Mutating an antibody Fv against a Bacillaceae rRNA methyltransferase

The antibody covers a largely helical surface of this Bacillaceae rRNA methyltransferase. The C-terminal helix presents acidic, basic and aromatic side chains, flanked by neighbouring helices, a loop and the chain's tail. Every structure and binding outcome here is computed, and none is measured.

Target: MPYESKIRPHNADRVTKNTTISRDLLNQIKEIANHMQVPFNQLLAEGIDYVLDTYKKPKEFKAPVRPKDRIQMGTTFSHVQYELLKDRARRLHTHTNTLIEIGMEFIIDKYRNV

Starting Fv: VH: QVQLQESGPGLVKPSETLSLTCTVSGFSLSGGFIHWVRQAPGKGLEWLGVISFRGNPIYNTPFTSRLTISVDTSKNQFSLKLSSVTAADTAVYYCARSLNGALGHWGQGTLVTVSS VL: EIVLTQSPDFQSVTPKEKVTITCRASQSVGSFLHWYQQKPDQSPKLLIKHANQLLSGIPSRFSGSGSGTDFTLTINSLEAEDAATYYCQQTNNRPYTFGQGTKLEIK

A model of the two together, with the target as the first chain:
Amino acid sequence: MPYESKIRPHNADRVTKNTTISRDLLNQIKEIANHMQVPFNQLLAEGIDYVLDTYKKPKEFKAPVRPKDRIQMGTTFSHVQYELLKDRARRLHTHTNTLIEIGMEFIIDKYRNV
Amino acid sequence: QVQLQESGPGLVKPSETLSLTCTVSGFSLSGGFIHWVRQAPGKGLEWLGVISFRGNPIYNTPFTSRLTISVDTSKNQFSLKLSSVTAADTAVYYCARSLNGALGHWGQGTLVTVSS
Amino acid sequence: EIVLTQSPDFQSVTPKEKVTITCRASQSVGSFLHWYQQKPDQSPKLLIKHANQLLSGIPSRFSGSGSGTDFTLTINSLEAEDAATYYCQQTNNRPYTFGQGTKLEIK
Repeated sequence: MPYESKIRPHNADRVTKNTTISRDLLNQIKEIANHMQVPFNQLLAEGIDYVLDTYKKPKEFKAPVRPKDRIQMGTTFSHVQYELLKDRARRLHTHTNTLIEIGMEFIIDKYRNV
Repeated sequence: QVQLQESGPGLVKPSETLSLTCTVSGFSLSGGFIHWVRQAPGKGLEWLGVISFRGNPIYNTPFTSRLTISVDTSKNQFSLKLSSVTAADTAVYYCARSLNGALGHWGQGTLVTVSS
Repeated sequence: EIVLTQSPDFQSVTPKEKVTITCRASQSVGSFLHWYQQKPDQSPKLLIKHANQLLSGIPSRFSGSGSGTDFTLTINSLEAEDAATYYCQQTNNRPYTFGQGTKLEIK
């Protein structure tokens, strides 16, 4: 093929992270993303924004029971959002994947048409 | 058809724990969410929290220290426990099923009175 | 938290008149605004979801409009059975919040 390819600038605002997430939550978010025809990462970001806006102090937070169906998930995050999430996990004495899963529960309730 | 029914004692003493059950039927457990809402006599509606059939509750943040919402999927039962109650917790308590976030199906509600 | 303010708090209405109830959100809720009817001693009943989607079985005299921060519930040609308290609710973000309610009575 002749030259049609363009080098796209790497978005320095993004980072790739591997984490573990409930299989059930991940499948439901992917299903919602497909139905709505929006990127999975957009729904994930909205869920994280919800958590960051809602849970600011340890007394406001009660960690849910850890799910037994966690699997590996590799995905990209906004660098700024992910750093805020890490700091919040530390402040709330919890883990980033727990906070991501809470965000996913919010997104599923908000968008799922049952 | 979707059905929800709240049950529990109608009278609770101050400082004790209010405990309610919501029994559900007629809809798929996968992806389902049950919300708890209360209404003090003559007052408006107050959202307490939500739980999925996965057993992951989310609470209205002022209630985080006193409220426990749980599920027993083998019995299609959702439970609400509110500790350290006062007269301000006197209300009709509803469970409801969400429909795109909106609460499309409601139980009939159960009045809980907190009195000495 | 997102505060929903309804207007009016109370209205006494003659049958067959048009009734308009407003709900104003303290910040944008997109289209995630829902309307409920509650009659005395009954559970709330969902009338309209997502600003303007009338639920099956709800009379066509009910309609909803708005997006963002300003929403309206309209009852065209009020009937006696419509005497009730009406609530708006937002589900754009948690905690989910309700307006304070609008009570409609028949003159």

H: and L: mark the antibody's heavy and light chains, and unprefixed residues are the target's. Numbering is sequential along each chain.

At the start, D109 takes hydrogen bonds from H:H35, H:S98 and L:Y96 and a salt bridge from L:R94. H:R54 pairs with D24 and E105, L:F32 lies against K110 and Y111, and the heavy framework meets the target around K62. This design is our first incumbent.

In trial 1, the L:F32->Y variant, predicted affinity holds about steady. Either ring at this CDR-L1 position rests on K110 and Y111, and the hydroxyl finds no evident partner. The incumbent keeps phenylalanine.

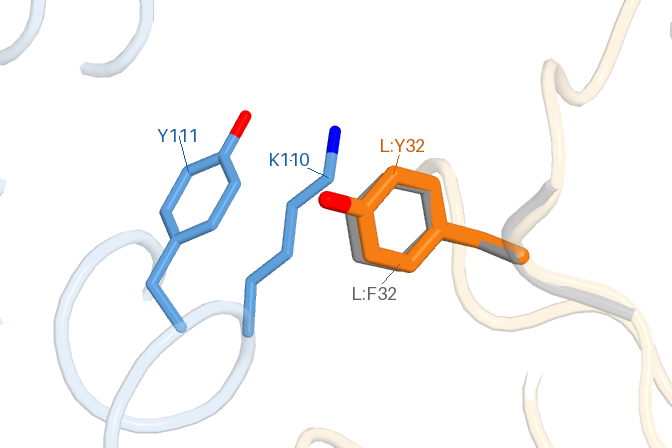
L:F32->Y beside K110 and Y111, with the old side chain gray, the new one orange and target residues blue. Dashes in these pictures mark polar contacts in a single prediction; a bond that most other predictions lack is treated as absent in the text.

Trial 2, H:S30->D/H:V50->H, is predicted to weaken binding. H:S30 in CDR-H1 only grazes Q28 and R112, as H:V50 in CDR-H2 does D109. The variant cannot be placed reliably, so contacts offer no explanation, and it is dropped.

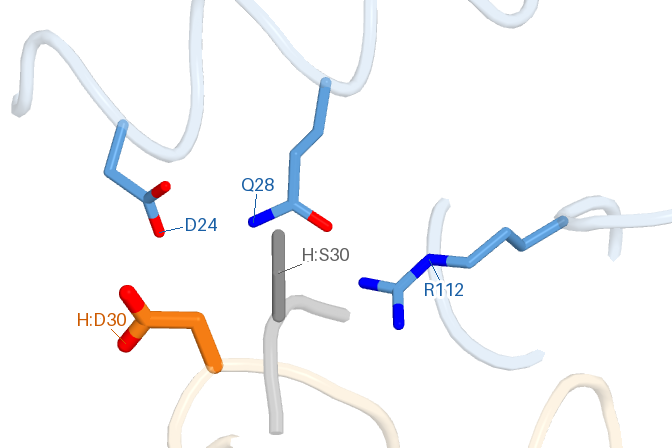
H:S30->D with D24, Q28 and R112.

Incorporating H:F53->R/H:I58->H into CDR-H2 in trial 3 is expected to boost affinity. H:I58 merely brushes Y50, Y55 and I102, whereas histidine settles against I102. Neither residue at H:53 makes a steady contact, and H:S52 loses its hydrogen bond to E105. The new packing may explain the gain, but neither mutation is tested alone. Both pass into the incumbent.

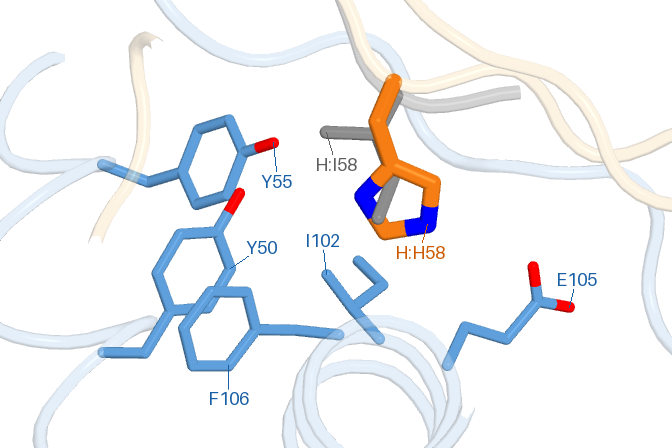
H:I58->H with Y50, Y55, I102 and E105.

Introduced into CDR-H3 in trial 4, H:N100->Q is a predicted improvement for binding. Asparagine's side chain hydrogen-bonds to the backbone of Y111 and R112 and leans on N113. Glutamine keeps the Y111 bond and a main-chain bond to R112, while lying along Y111, R112 and N113. Its extra methylene probably fits the tail more closely. H:T64 also gains packing against K62, and the mutation is kept.

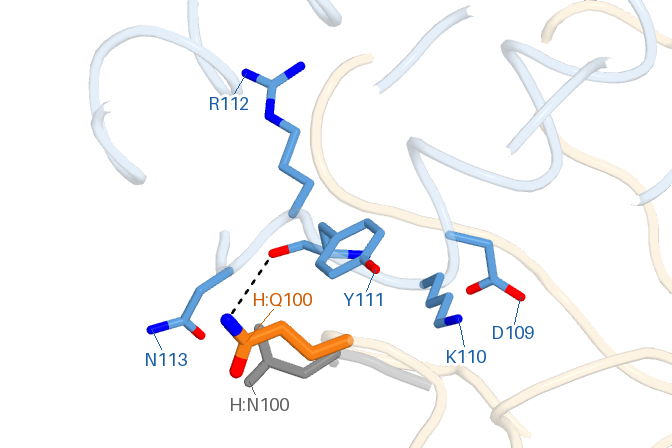
H:N100->Q with Y111, R112 and N113.

With L:F32->Y again in trial 5, the modelled hold on the target is weaker. The ring still meets K110 and Y111. Farther off, H:R53 gains a salt bridge to D24 and H:T64 loses its K62 packing. Local contacts do not explain the difference from trial 1, and the incumbent stands.

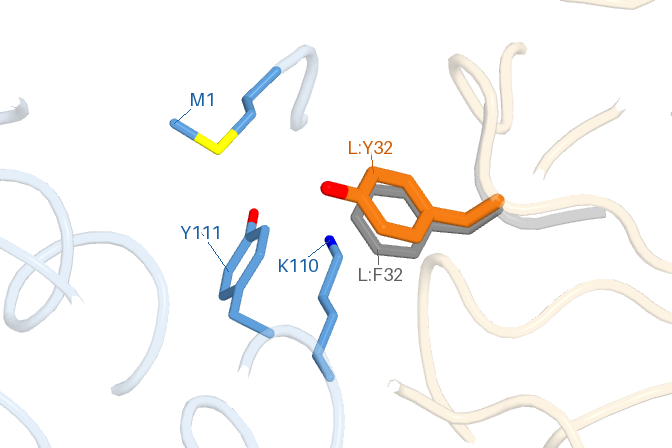
L:F32->Y with M1, K110 and Y111.

In trial 6, H:Y59->D/L:N92->D is estimated to diminish binding. In CDR-H2, tyrosine's packing against K62 becomes a salt bridge. In CDR-L3, asparagine's side-chain hydrogen bond to K110 gives way to salt bridges with K6 and K110. H:H35 loses its bond to D109. Pairing with flexible lysines may not repay the cost of desolvating the carboxylates, and neither mutation is kept.

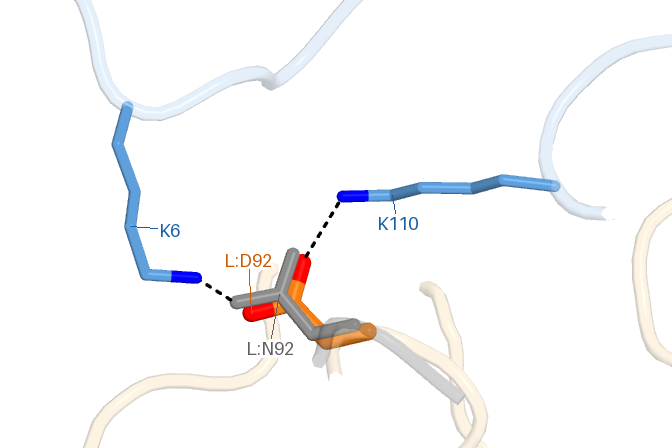
L:N92->D with K6 and K110.

For the H:N56->K/L:Y96->R variant of trial 7, computed affinity declines sharply. H:N56 in CDR-H2 touches P64 and hydrogen-bonds to E105; lysine instead lies against P67 and E105 and pairs with E101. In CDR-L3, arginine turns tyrosine's hydrogen bond to D109 into a salt bridge. H:R54 lets go of S22 and H:T64 of K62, suggesting that the long cations unsettle the fit. Both are discarded.

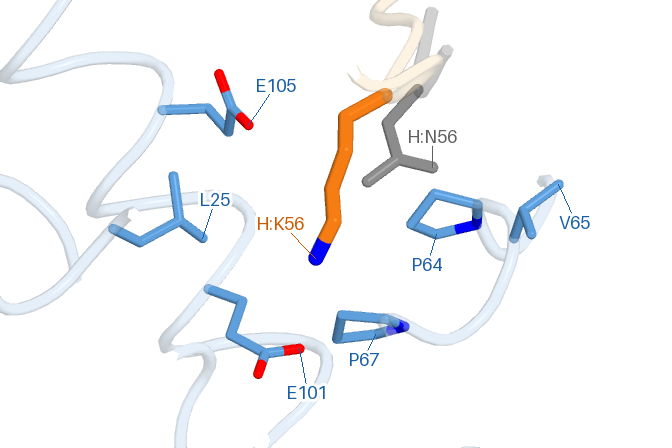
H:N56->K with P64, P67, E101 and E105.

Trial 8, H:G101->P/L:N93->D/L:R94->T/L:Y96->N, greatly weakens predicted binding. Proline, which has no amide hydrogen, meets K110 but loses glycine's main-chain bond to D109. Threonine gives up arginine's D109 salt bridge and most of its packing on Y50 and F106, and L:N96 no longer holds D109. The pose shifts, with L:D93 pairing with K6 and H:R54 reaching P64 and V65. Stripping D109 of partners is the likely cost, and the incumbent stays.

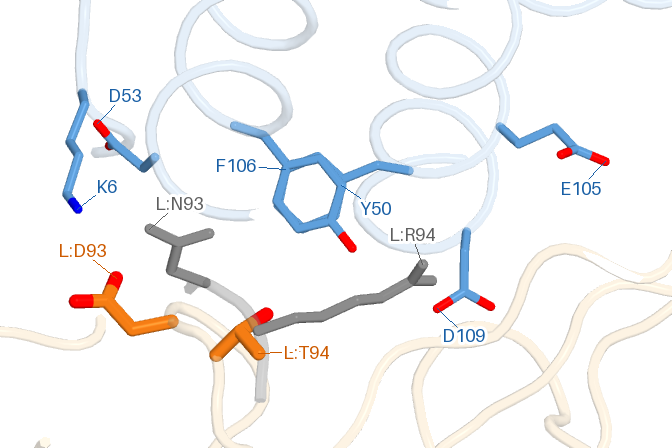
L:R94->T/L:N93->D with K6, Y50, F106 and D109.

Incorporating H:Q100->N/L:F32->Y in trial 9 is expected to reduce affinity. Asparagine still bonds to the tail's backbone but forfeits packing against Y111 and R112, while tyrosine keeps phenylalanine's contacts. This agrees with trials 4 and 5, and neither change is adopted.

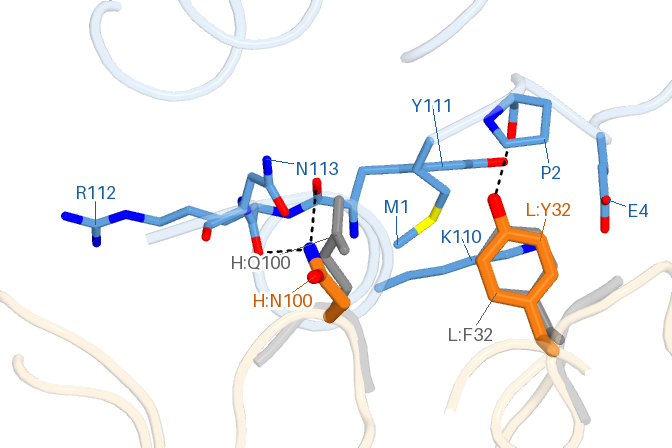
H:Q100->N/L:F32->Y with K110, Y111, R112 and N113.

In trial 10, H:S52->A/H:N56->Y/L:T91->L/L:R94->L is a large predicted setback. H:S52 and L:T91 only skim E105 and K110, whereas H:N56 hydrogen-bonds to E105 and L:R94 pairs with D109. Leucine cannot supply that charge, but with no dependable pose the cause stays uncertain. The set is dropped.

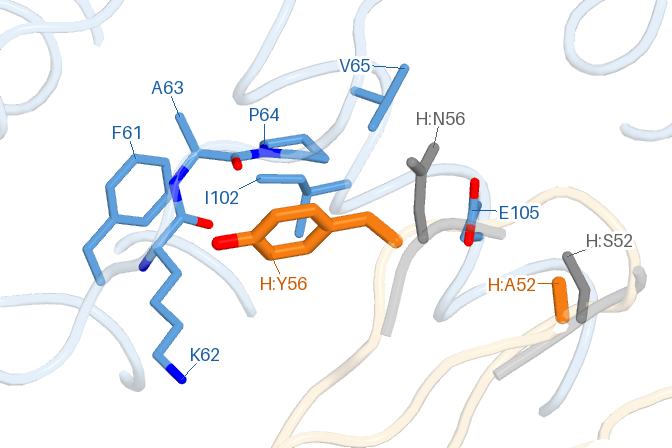
H:N56->Y/H:S52->A laid onto the earlier design's pose, with P64, I102 and E105.

In the L:N92->Q variant of trial 11, the modelled hold is essentially unchanged. Both amides hydrogen-bond to K110 through side chain and backbone, so the lysine seems to accommodate the extra length. The incumbent retains asparagine.

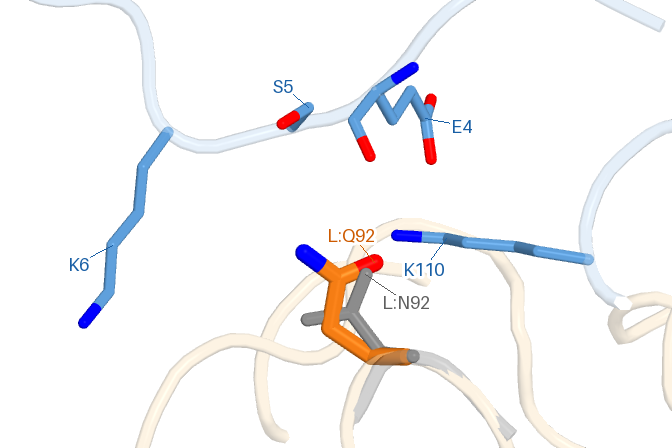
L:N92->Q with K6 and K110.

In trial 12, L:F32->L/L:K49->Y is estimated to diminish binding greatly. Leucine keeps K110 but loses Y111, and the framework tyrosine makes no steady contact where lysine grazed N113. H:Q100 loses its bonds to Y111 and R112, and H:T64 its bond to K62, although H:G31 gains one to R112. The L:F32 ring may help position the tail, and the incumbent stands.

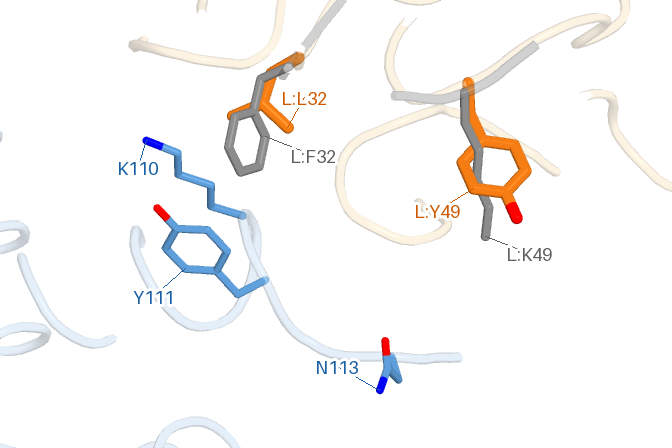
L:F32->L/L:K49->Y with K110, Y111 and N113.

For H:S30->G/H:N56->V in trial 13, predicted affinity declines. H:30 remains marginal. Valine still touches P64 but cannot hydrogen-bond to E105, and the links from H:H35 to D109 and from H:R54 to S22 and D24 disappear. A polar group at H:56 probably matters. Neither mutation is kept.

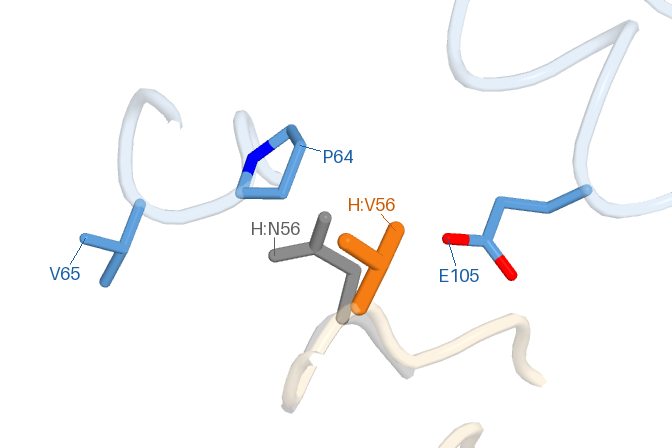
H:N56->V with P64, V65 and E105.

Trial 14, L:F32->D, severely weakens computed binding. Aspartate forms a salt bridge with K110 but surrenders the ring's packing against K110 and Y111. As a lone mutation, it is good evidence that covering this patch is worth more than matching its charge. Phenylalanine stays.

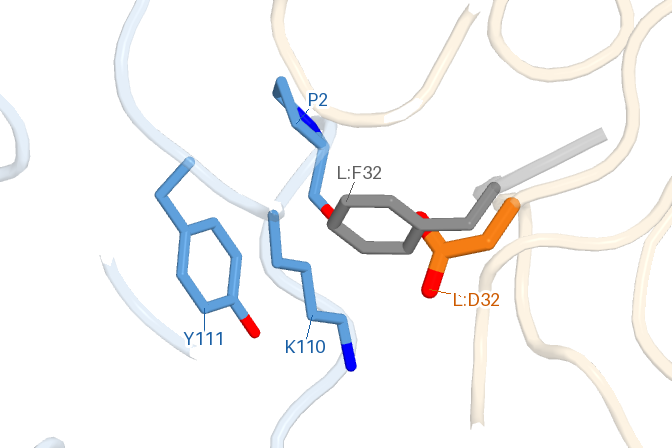
L:F32->D with P2, K110 and Y111.

Incorporating H:N56->M/H:H58->V/H:Q100->Y/H:G101->E in trial 15 is expected to reduce affinity steeply. The replaced residues engage E105, I102, the tail and the D109 backbone, respectively. Glutamate beside D109 could be repelled, but there is no trustworthy pose to check, and the set is discarded.

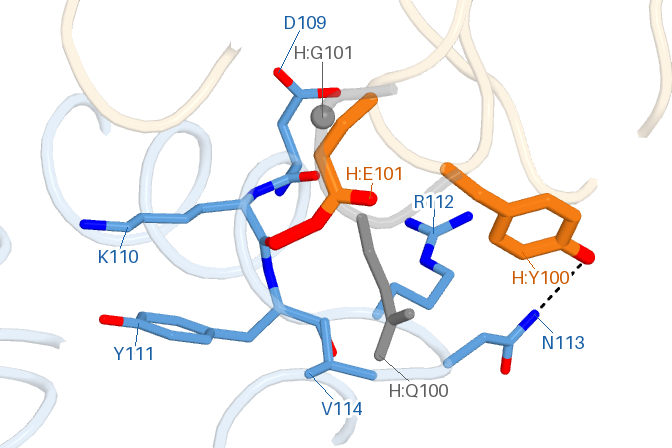
H:Q100->Y/H:G101->E with D109 through V114.

In trial 16, H:G31->E/H:F33->M/H:R54->Y/L:R94->K is a major predicted setback. In CDR-H1, glutamate finds no steady partner and methionine loses I108. Tyrosine lies against L25 and P67 without arginine's bonds to S22, D24 and E105. Lysine keeps Y50 but, despite its charge, loses D109 as well as F106. The lost salt bridges plausibly outweigh a new one from H:R53 to D24. The incumbent remains.

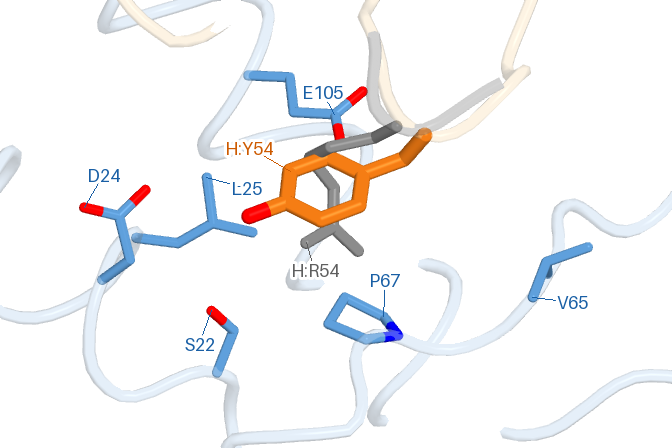
H:R54->Y with S22, D24, L25, P67 and E105, the old binder laid onto the new pose.

With H:G31->S/H:F33->T/H:N56->T/L:T91->S in trial 17, the modelled hold is stronger. H:S31 rests on V114 and bonds to its backbone, where glycine hardly reached. H:T33 trades the ring's contacts with E105 and I108 for a hydrogen bond to D109. H:T56 preserves asparagine's contacts and adds packing against E105, while L:S91 stays peripheral. Small hydroxyl side chains seem to suit these carboxylates and the exposed backbone, even though H:H35 and H:S98 release D109 and H:Q100 loses its main-chain bond to R112. No single mutation can be credited, and all four join the incumbent.

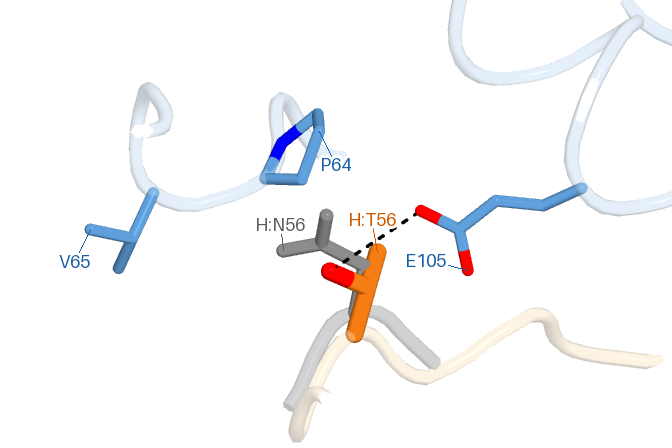
H:N56->T with P64, V65 and E105.

In trial 18, H:T33->F/H:H58->Y/H:G104->A/L:F32->W is estimated to diminish binding greatly. Phenylalanine regains I108 but loses the D109 hydrogen bond. H:H58, by now bonded to E105 as well as touching I102, gives way to a tyrosine that meets T54 instead. Tryptophan keeps K110 and Y111, and H:104 makes no steady contact. Despite new polar contacts elsewhere, H:T56 loses its E105 bond and the framework leaves Y55 and F61. The larger rings may crowd the interface, and the set is dropped.

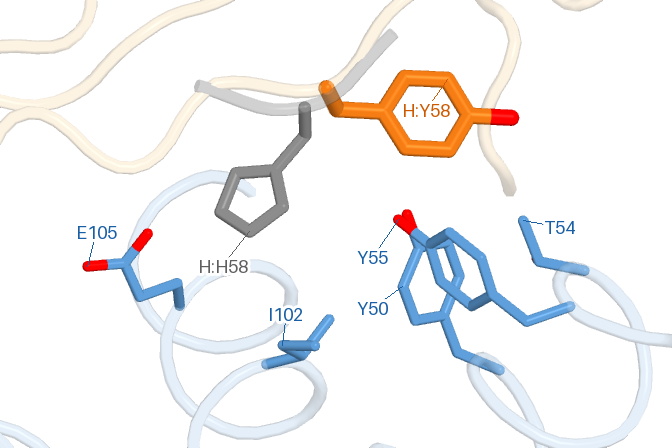
H:H58->Y with T54, Y55, I102 and E105.

The best design is that of trial 17, carrying H:G31->S/H:F33->T/H:F53->R/H:N56->T/H:I58->H/H:N100->Q/L:T91->S. It is predicted to bind far better than the start, with a confidently modelled interface.

Final Fv: VH: QVQLQESGPGLVKPSETLSLTCTVSGFSLSSGTIHWVRQAPGKGLEWLGVISRRGTPHYNTPFTSRLTISVDTSKNQFSLKLSSVTAADTAVYYCARSLQGALGHWGQGTLVTVSS VL: EIVLTQSPDFQSVTPKEKVTITCRASQSVGSFLHWYQQKPDQSPKLLIKHANQLLSGIPSRFSGSGSGTDFTLTINSLEAEDAATYYCQQSNNRPYTFGQGTKLEIK

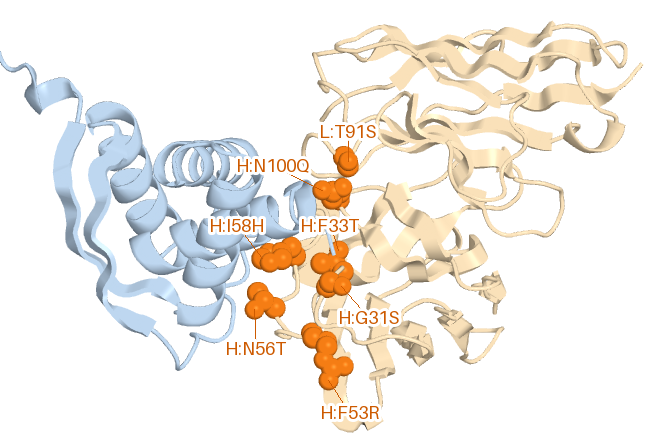
The final complex, with the target pale blue, the binder pale orange and side chains that differ from the start as orange spheres.

The predictions favor a binder that surrounds E105 and D109 with well-placed hydrogen-bond donors: arginines at H:54 and L:94, tyrosine at L:96, small polar residues such as threonine at H:33 and H:56, and histidine at H:58, which also covers I102. Toward the tail they favor phenylalanine at L:32 over K110 and Y111, an amide at L:92, glutamine at H:100 and serine at H:31, while H:Y59 and the heavy framework hold the region around K62. Only L:32, L:92 and H:100 are tested singly, so the rest is inferred from combinations and contacts.

They disfavor trading aromatic packing for salt bridges to lysines, replacing the arginines at H:54 and L:94, and putting long or nonpolar side chains at H:56. Glycine at H:101 also looks best left alone.